Designing a small binder to the HutD protein from Myroides

The chemical problem at this site is how to cover an exposed beta strand whose surroundings are both oily and charged. Its backbone offers hydrogen bonds, but valine, leucine and phenylalanine lie close to glutamate and arginine, so a partner has to bury the nonpolar groups without stranding the charges. Our target is the HutD protein from Myroides, and our binder is a miniprotein of 72 residues. However plausible they look, all the structures and binding effects here are computed, and none is measured.

The target sequence is: MKVRIIERIQVKPSIWSGGKTYEYCIYPPEGSYSDRQFVLRISSATIESVPSTFTKFEGFRRYLVMLDNTLQINHNKEDKEYKQDSMFVFNSSDDITSFSQGTDFNLMLAHSIQDEVVELRVFPFMTKCNFVFVFALKAMDIRVNKEIFKVEQGDCVVVENPNEVLLDIEMGNRSIVGYLNL

We start from this binder: NRKKLTKEEAEKLFRKRIEKQFGEPVEVLSLEAEFEEDENGEEYVMAHVDFEVGGEEIDAVYVFKATEENLR

Computed backbone of the complex, before any changes:
């Protein structure tokens, strides 16, 4: 297995007219968001200009967590609200307009991936999944089996587990966690 | 051909799955579950559940293929 620490301060953001986007990782690594050639993408956006209409496209399930604000949206013509650190799950083809400035966590999974768990979680967990991520909401230690890593707020830990060994993972704080098979 | 997943059926399925993970009773605080279909016609179940174990709340989404084995 391989543990990757993706530090937010080392991620070069893409700047666009309404904000910035930090792409933490994309799988397969040779894939491209603009070409829709990926099965998994972890990103964080800072939205500075509202209202902000989400780009629509086919084939992905999205998990969005506002990190520093309440999310106020119109989702398929229905007004909805999600508290800070609450999960909003939707299809990439949905009609969404956001009225909230702030910073989010965003996970995109291709619909071909249909065996996943995504959680806001504090408890340690065990999994044999070939892919795990932990996105840190606060500075903490994280233990992956016998190894301890220090992470800062906004860092993302990725565990690549191609041999499907048992992973025992403990976070020092509540985190956004996912485990799945790519 | 797919079986419509009721709230009660979804709760039973996810309680069993969650209790297996923790080894103790889980209190389900809210649950939304539905069958979804992807662009290729593949069916899956998406369940968004809030639950409590040991006084701590967990907000979780479980996605799995809608197969006979997963629905039993």
């Amino acid at each position: 297995m391989k543990v990757r620490i993706i530090e937010r301060i080392q991620v070069k953001p893409s700047i666009w007219s309404g904000g910035k986007t930090y792409e933490y990782c994309i799988y397969p690594p040779e894939g491209s968001y603009s070409d829709r050639q990926f099965v998994l993408r972890i990103s964080s956006a800072t939205i500075e200009s509202v209202p902000s209409t989400f780009t629509k496209f086919e084939g992905f399930r999205r998990y969005l967590v506002m990190l520093d604000n309440t999310l106020q949206i119109n989702h398929n013509k229905e007004d909805k609200e999600y508290k800070q650190d609450s999960m909003f799950v939707f299809n990439s083809s949905d009609d969404i307009t956001s009225f909230s400035q702030g910073t989010d966590f965003n996970l995109m999974l291709a619909h071909s991936i249909q065996d996943e768990v995504v959680e806001l979680r504090v408890f340690p967990f065990m999994t044999k999944c070939n892919f795990v991520f932990v996105f840190a909401l606060k500075a903490m230690d994280i233990r992956v089996n016998k190894e301890i890593f220090k992470v800062e707020q906004g860092d993302c830990v990725v565990v690549e587990n191609p041999n499907e060994v048992l992973l025992d993972i403990e976070m020092g704080n509540r985190s956004i966690v996912g485990y799945l098979n790519l | 051909n797919r079986k419509k997943l009721t709230k009660e059926e979804a709760e039973k399925l996810f309680r069993k799955r969650i209790e297996k993970q923790f080894g103790e009773p889980v209190e389900v605080l809210s649950l939304e579950a539905e069958f979804e279909e992807d662009e290729n016609g593949e069916e899956y179940v998406m369940a968004h559940v809030d639950f409590e174990v040991g006084g701590e709340e967990i907000d979780a989404v479980y996605v799995f293929k809608a197969t006979e084995e997963n629905l039993r």

In the starting model, the binder's third strand runs alongside the target. Binder residues Asp59, Val61, Val63 and Lys65 pair their backbones with target Leu120, Val118, Glu116 and Gln114, respectively. Each variant is made from the best design so far and compared with it.

1. We begin with Phe22 to Ile and Phe64 to Ser. The binder's Phe22 sits in a loop, resting on target Phe123, while Phe64, on the third strand, only grazes target Gln114 and Asp115. When binding is assessed, the variant is predicted to bind less strongly than the starting design, which we keep. No reliable arrangement of the complex emerges. Losing two aromatic rings may cost both target contact and internal packing, but we cannot separate the replacements.

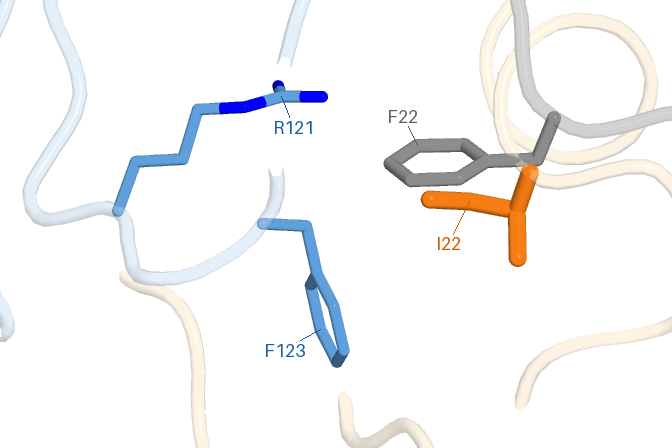
Phe22 to Ile is shown near target Arg121 and Phe123, with the old side chain in gray, the new one in orange and target residues in blue. Dashes in these pictures mark polar contacts in a single prediction; the description keeps to bonds found in a majority of the models.

2. Next comes Asp59 to Thr, on the third strand. The aspartate hydrogen-bonds to the backbone of target Met87 and lies against Met87 and Leu120. Once threonine is introduced, the predicted interaction weakens greatly, and the starting design stays. The model cannot place this variant with confidence. Perhaps threonine loses the hydrogen bond while offering too little nonpolar surface in exchange.

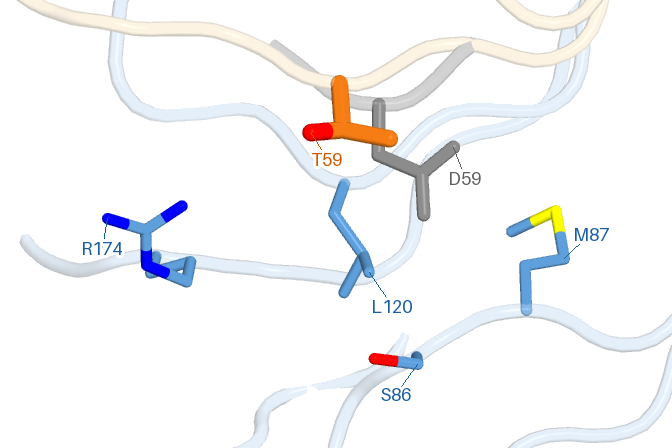
Asp59 to Thr is shown with target Ser86, Met87, Leu120 and Arg174.

3. This variant combines Glu39 to Asp, Asp59 to Ile and Tyr62 to Arg. The binder's Glu39, in a loop, brushes target Gly59; Asp59 meets target Met87 and Leu120; and Tyr62, on the third strand, covers target Val117. Introduced together, the replacements compromise the predicted affinity, so none is kept. The binding position is again uncertain. A charged arginine could be a poor cover for valine, though any of the three might be responsible.

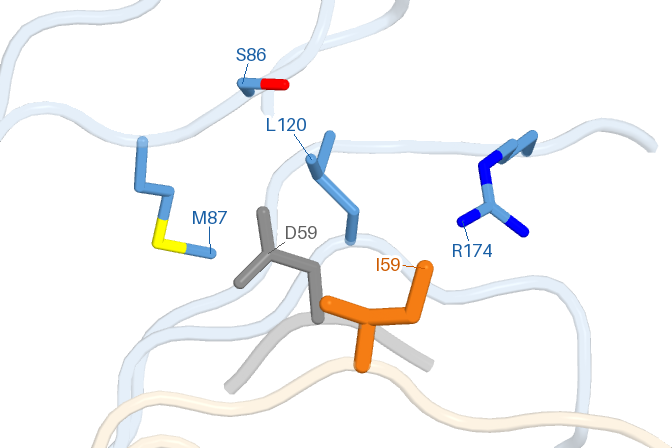
Asp59 to Ile is shown among target Ser86, Met87, Leu120 and Arg174.

4. Now we take Asp59 to Ile with Val63 to Lys. The aspartate still has its contacts with target Met87 and Leu120, and the valine, further along the strand, touches target Arg61, Gln114 and Glu116. This variant is predicted to bind more strongly, and it becomes the best design so far. Ile59 gives up the bond to Met87 but packs against Leu120. Lys63 reaches the backbone of target His111 and Ile113, where carbonyl oxygens can accept hydrogen bonds from its amino group. Both positions keep their strand pairing. Elsewhere, binder Gln21 and Ile58 engage target Arg121 and binder Met46 meets target Arg61, while binder Asp38 loses its bond to target Gln114. The gains apparently outweigh having lysine near the positive Arg61, although the credit belongs to the pair.

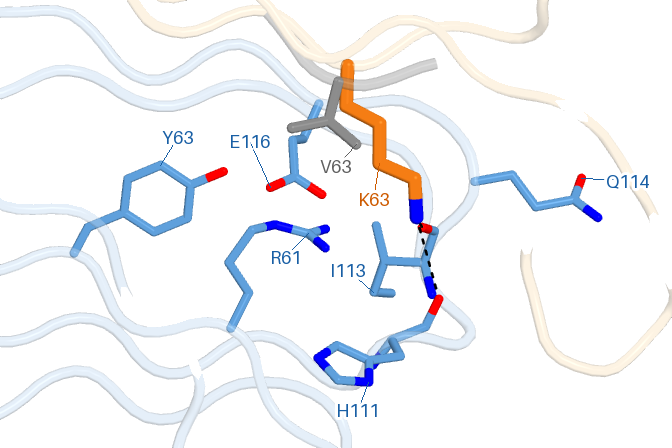
Val63 to Lys is shown with target Arg61, Tyr63, His111, Ile113, Gln114 and Glu116.

5. Here we have Val61 to Leu and Phe64 to Gln. The binder's Val61, in the middle of the paired strand, contacts target Tyr63 and Met87; Phe64 has little contact with the target. Once both are introduced, the modelled interaction weakens sharply, and we stay with variant 4. There is no dependable complex to inspect. Leucine may fit less well than the compact, strand-favoring valine, or glutamine may disturb the binder's own packing.

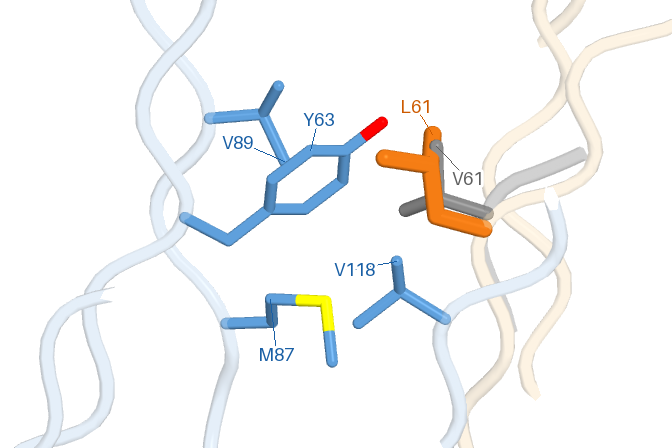
Val61 to Leu, laid onto the earlier design's pose, is shown with target Tyr63, Met87, Val89 and Val118.

6. The replacements are Tyr44 to Thr, Glu56 to Lys and Ala60 to Phe. Tyr44, on the binder's second strand, leans on target Gln114. On the third strand, Glu56 touches target Val122 and Phe123, and Ala60 touches target Glu119. Together they give a severely compromised predicted affinity and are dropped. The model finds no convincing placement. Crowding by a ring where a methyl group sat is one explanation, but the lost tyrosine and the reversed charge are candidates too.

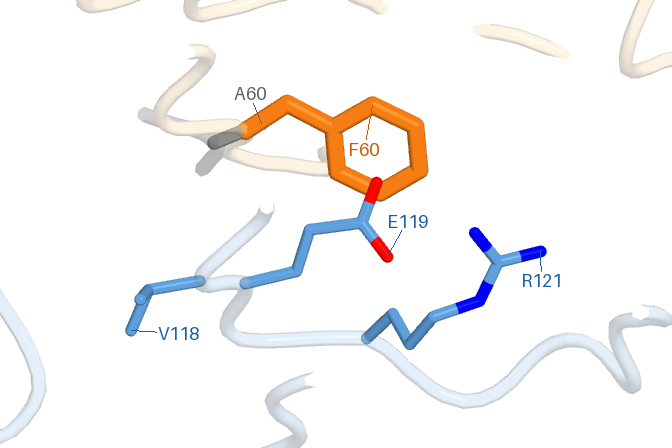
Ala60 to Phe, laid onto the earlier design's pose, is shown beside target Val118, Glu119 and Arg121.

7. Consider Met46 to Ile, on the binder's second strand, where methionine lies against target Arg61. The variant is predicted to bind more strongly than the best design so far, and we carry it forward. Isoleucine keeps that contact, and binder Glu36 now forms a salt bridge with the same arginine. Binder Ile59 also meets target Ser86, while binder Gln21 loses its bond to target Arg121. A stiffer, beta-branched side chain plausibly steadies the sheet and helps the opposite charges meet.

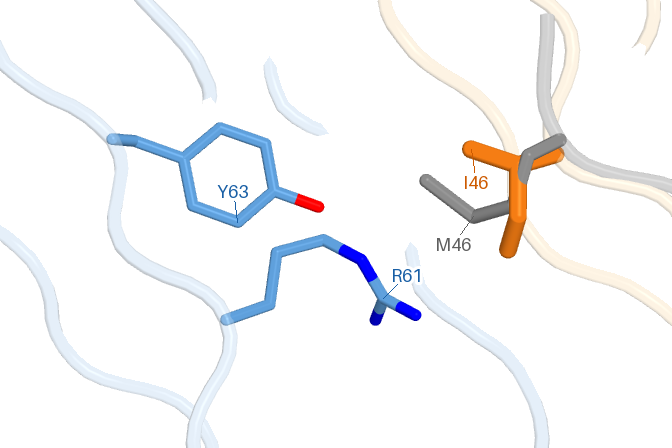
Met46 to Ile is shown next to target Arg61 and Tyr63.

8. We turn to Arg17 to Lys in the first helix, Glu42 to Gln on the second strand and Gly54 to Glu in a loop. None of these binder residues has a lasting contact with the target. Once they are replaced, the predicted interaction weakens, so variant 7 stands. Glu54 just skims target Phe123, and the other two stay out of contact. The contacts do not explain this result, although the loop may need glycine's flexibility.

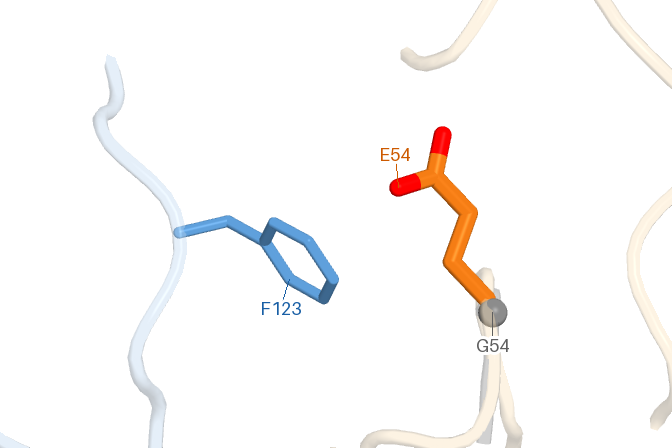
Gly54 to Glu is shown near target Phe123.

9. This variant makes Glu57 to Lys, Ile58 to Ala and Lys63 to Phe, all on the third strand. Glu57 bonds through its backbone to target Arg174, Ile58 touches target Arg121 and Phe123, and Lys63 bonds to the backbone of target His111 and Ile113. The predicted affinity falls a long way, and we discard the set. Positions 57 and 58 keep their partners. Phe63 lies against target Arg61, Gln114 and Glu116, but cannot make lysine's side-chain hydrogen bonds. The salt bridge from binder Glu36 disappears, as does a bond from binder Tyr62 to target Glu119. New contacts arise between binder Arg17, Phe51 and Val61 and target Asp115, Phe123 and Val89, respectively, but they seem not to repay those polar losses.

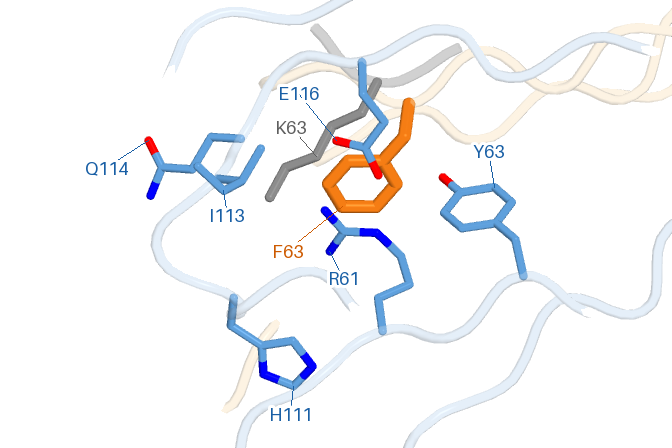
Lys63 to Phe is shown with target Arg61, Tyr63, His111, Ile113, Gln114 and Glu116.

10. Now we try Ala60 to Leu alone, where the binder's methyl group meets target Glu119. This variant is predicted to bind much less strongly, leaving variant 7 in place. Its position on the target cannot be trusted, so we have no new contacts to read. The likely trouble is size, since a bulky side chain here could obstruct the close approach that strand pairing needs.

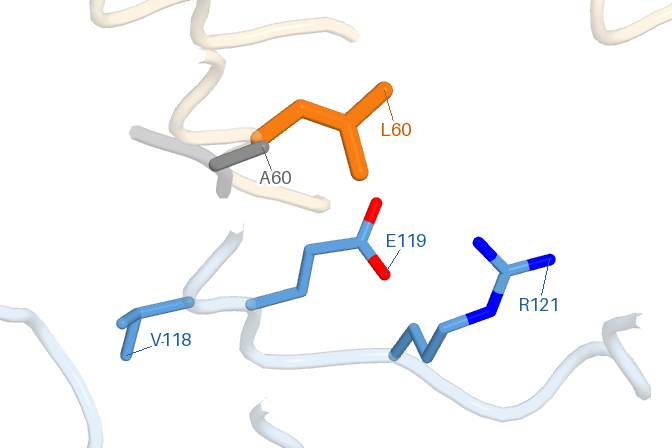
Ala60 to Leu, laid onto the earlier design's pose, is shown beside target Val118, Glu119 and Arg121.

11. Next are Glu36 to Leu and Lys65 to Gln. Glu36, on the binder's first strand, makes the salt bridge with target Arg61; Lys65, on the third, now only grazes target Gln114. Once these are introduced, the computed interaction weakens, and neither is retained. Leu36 has no persistent target contact. Gln65 gains hydrogen bonds to target Gln114 and Asp115, and binder Lys63 packs against target Arg61, but binder Tyr44 lets go of Gln114 and binder Ile59 leaves target Ser86. The missing salt bridge is a plausible cost, especially with Lys63 still near that positive arginine.

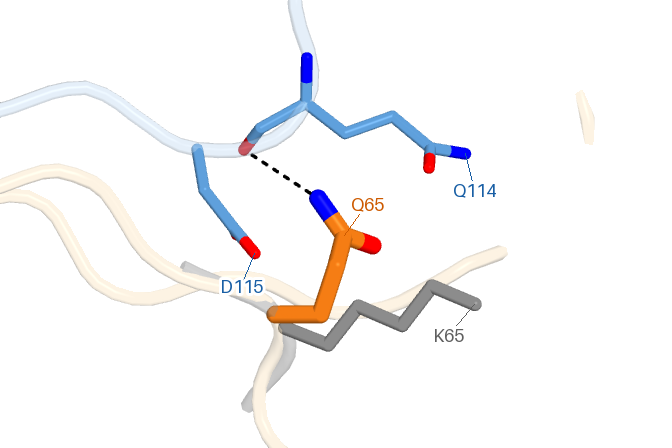
Lys65 to Gln is shown with target Gln114 and Asp115.

12. Here we combine Phe22 to Tyr, Ser30 to Lys and Glu57 to Leu. Phe22 rests on target Phe123, Ser30 on the first strand has no regular target partner, and Glu57 bonds through its backbone to target Arg174. Introduced into the binder, these improve the predicted affinity, and all three are kept. Tyr22 now hydrogen-bonds to target Arg121, Lys30 stays out of contact, and Leu57 preserves the backbone bond. Binder Ile59 loses its contact with target Ser86, and binder Tyr62 its bond to target Glu119. Tyrosine's hydroxyl is an appealing explanation, but this variant does not isolate it.

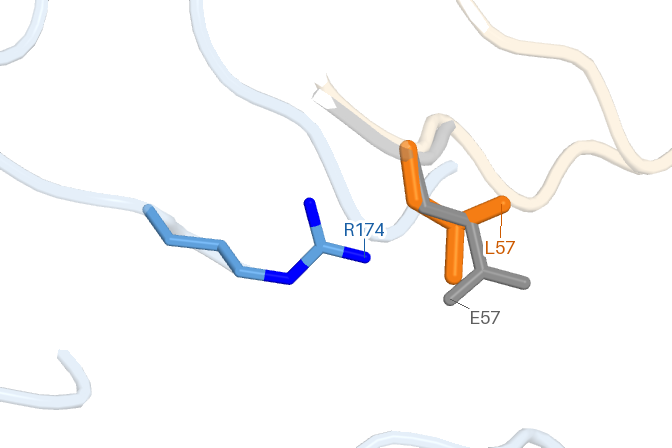
Glu57 to Leu is shown beside target Arg174.

13. We pair Tyr44 to Thr with Ile59 to Arg. The tyrosine lies on target Gln114, and the isoleucine against target Asp85 and Leu120. The variant is predicted to bind far less strongly than variant 12, which we retain. No credible complex results. Arginine might seem a natural partner for Asp85, but it could suit Leu120 poorly and feel repulsion from nearby target Arg174. Thr44 also appeared in variant 6, so it remains a suspect.

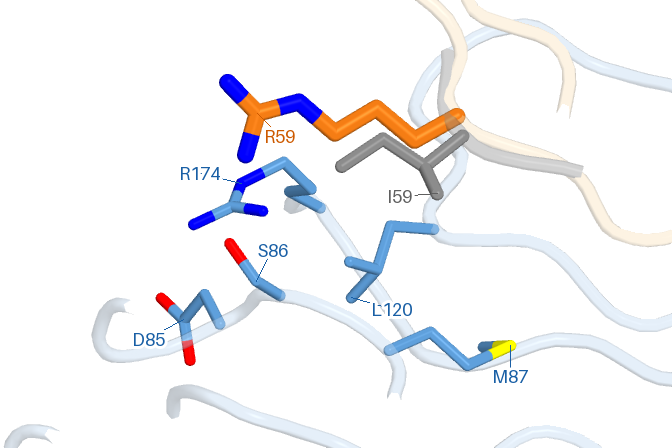
Ile59 to Arg is shown among target Asp85, Ser86, Met87, Leu120 and Arg174.

14. Now comes Phe64 to Ile by itself, at a position that only brushes target Gln114 and Asp115. Once isoleucine is introduced, the predicted interaction weakens greatly, and we keep phenylalanine. Ile64 makes the same faint contacts, so these do not account for the drop. The ring may support the binder's own fold, which would also fit the variants carrying serine or glutamine here.

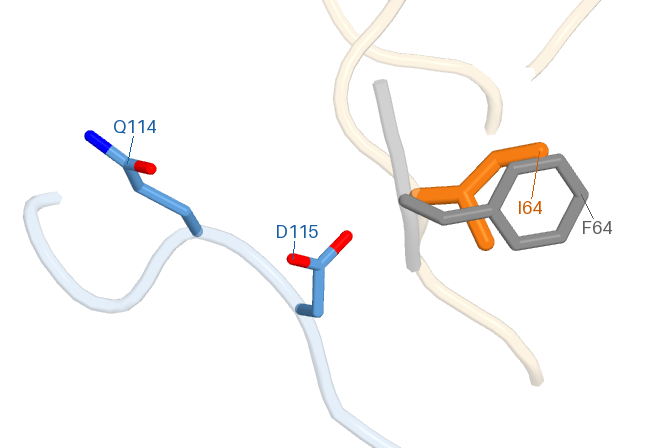
Phe64 to Ile is shown near target Gln114 and Asp115.

15. We take Ala60 to Gly, removing the methyl group that touches target Glu119. Introduced into the binder, glycine compromises the predicted affinity, so alanine stays. Gly60 makes only glancing contact with target Val118 and Glu119, although binder Tyr62 now packs against Glu119 and hydrogen-bonds to it. Glycine probably loosens the strand and leaves a small gap. Together with the larger residues tried here, this suggests that alanine is about the right size.

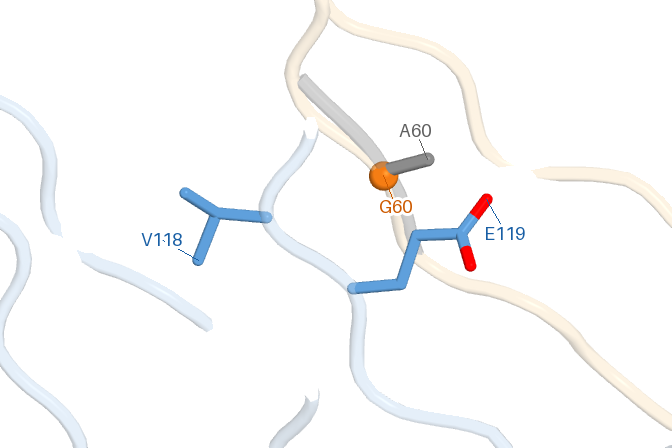
Ala60 to Gly is shown with target Val118 and Glu119.

The best design overall is variant 12, which carries Tyr22, Lys30, Ile46, Leu57, Ile59 and Lys63. It is predicted to bind far more strongly than the starting design, and its interface is modelled with confidence.

Its sequence is: NRKKLTKEEAEKLFRKRIEKQYGEPVEVLKLEAEFEEDENGEEYVIAHVDFEVGGELIIAVYKFKATEENLR

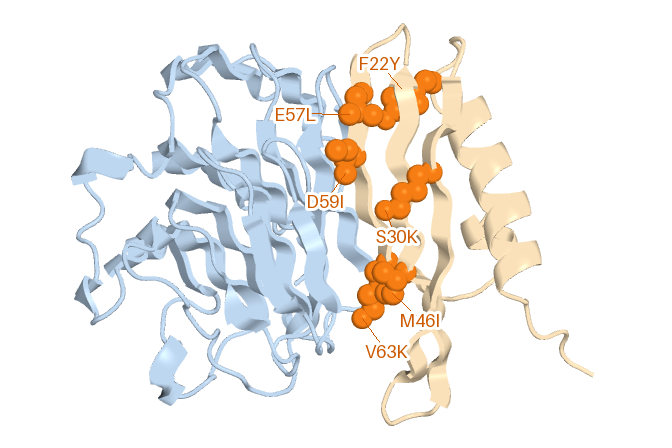
The whole final complex is shown with the target in pale blue, the binder in pale orange and the side chains that differ from the start as orange spheres.

So what does this target want? The predictions favor a binder strand that pairs through positions 59, 61 and 63 with target Leu120, Val118 and Glu116. Along it, they favor nonpolar isoleucine at 59, alanine at 60, compact valine at 61, tyrosine at 62 over target Val117, and lysine at 63 to reach the backbone of target His111 and Ile113. Around the strand, they favor Glu36 opposite target Arg61 with Ile46 nearby, Tyr44 against target Gln114, and Tyr22 bonding to target Arg121. Several of these preferences rest on combined replacements and are correspondingly tentative. The clearest warnings come from single replacements: the predictions argue against threonine at 59, against either leucine's bulk or glycine's flexibility at 60, and against trading Phe64 for isoleucine, even though that ring hardly meets the target.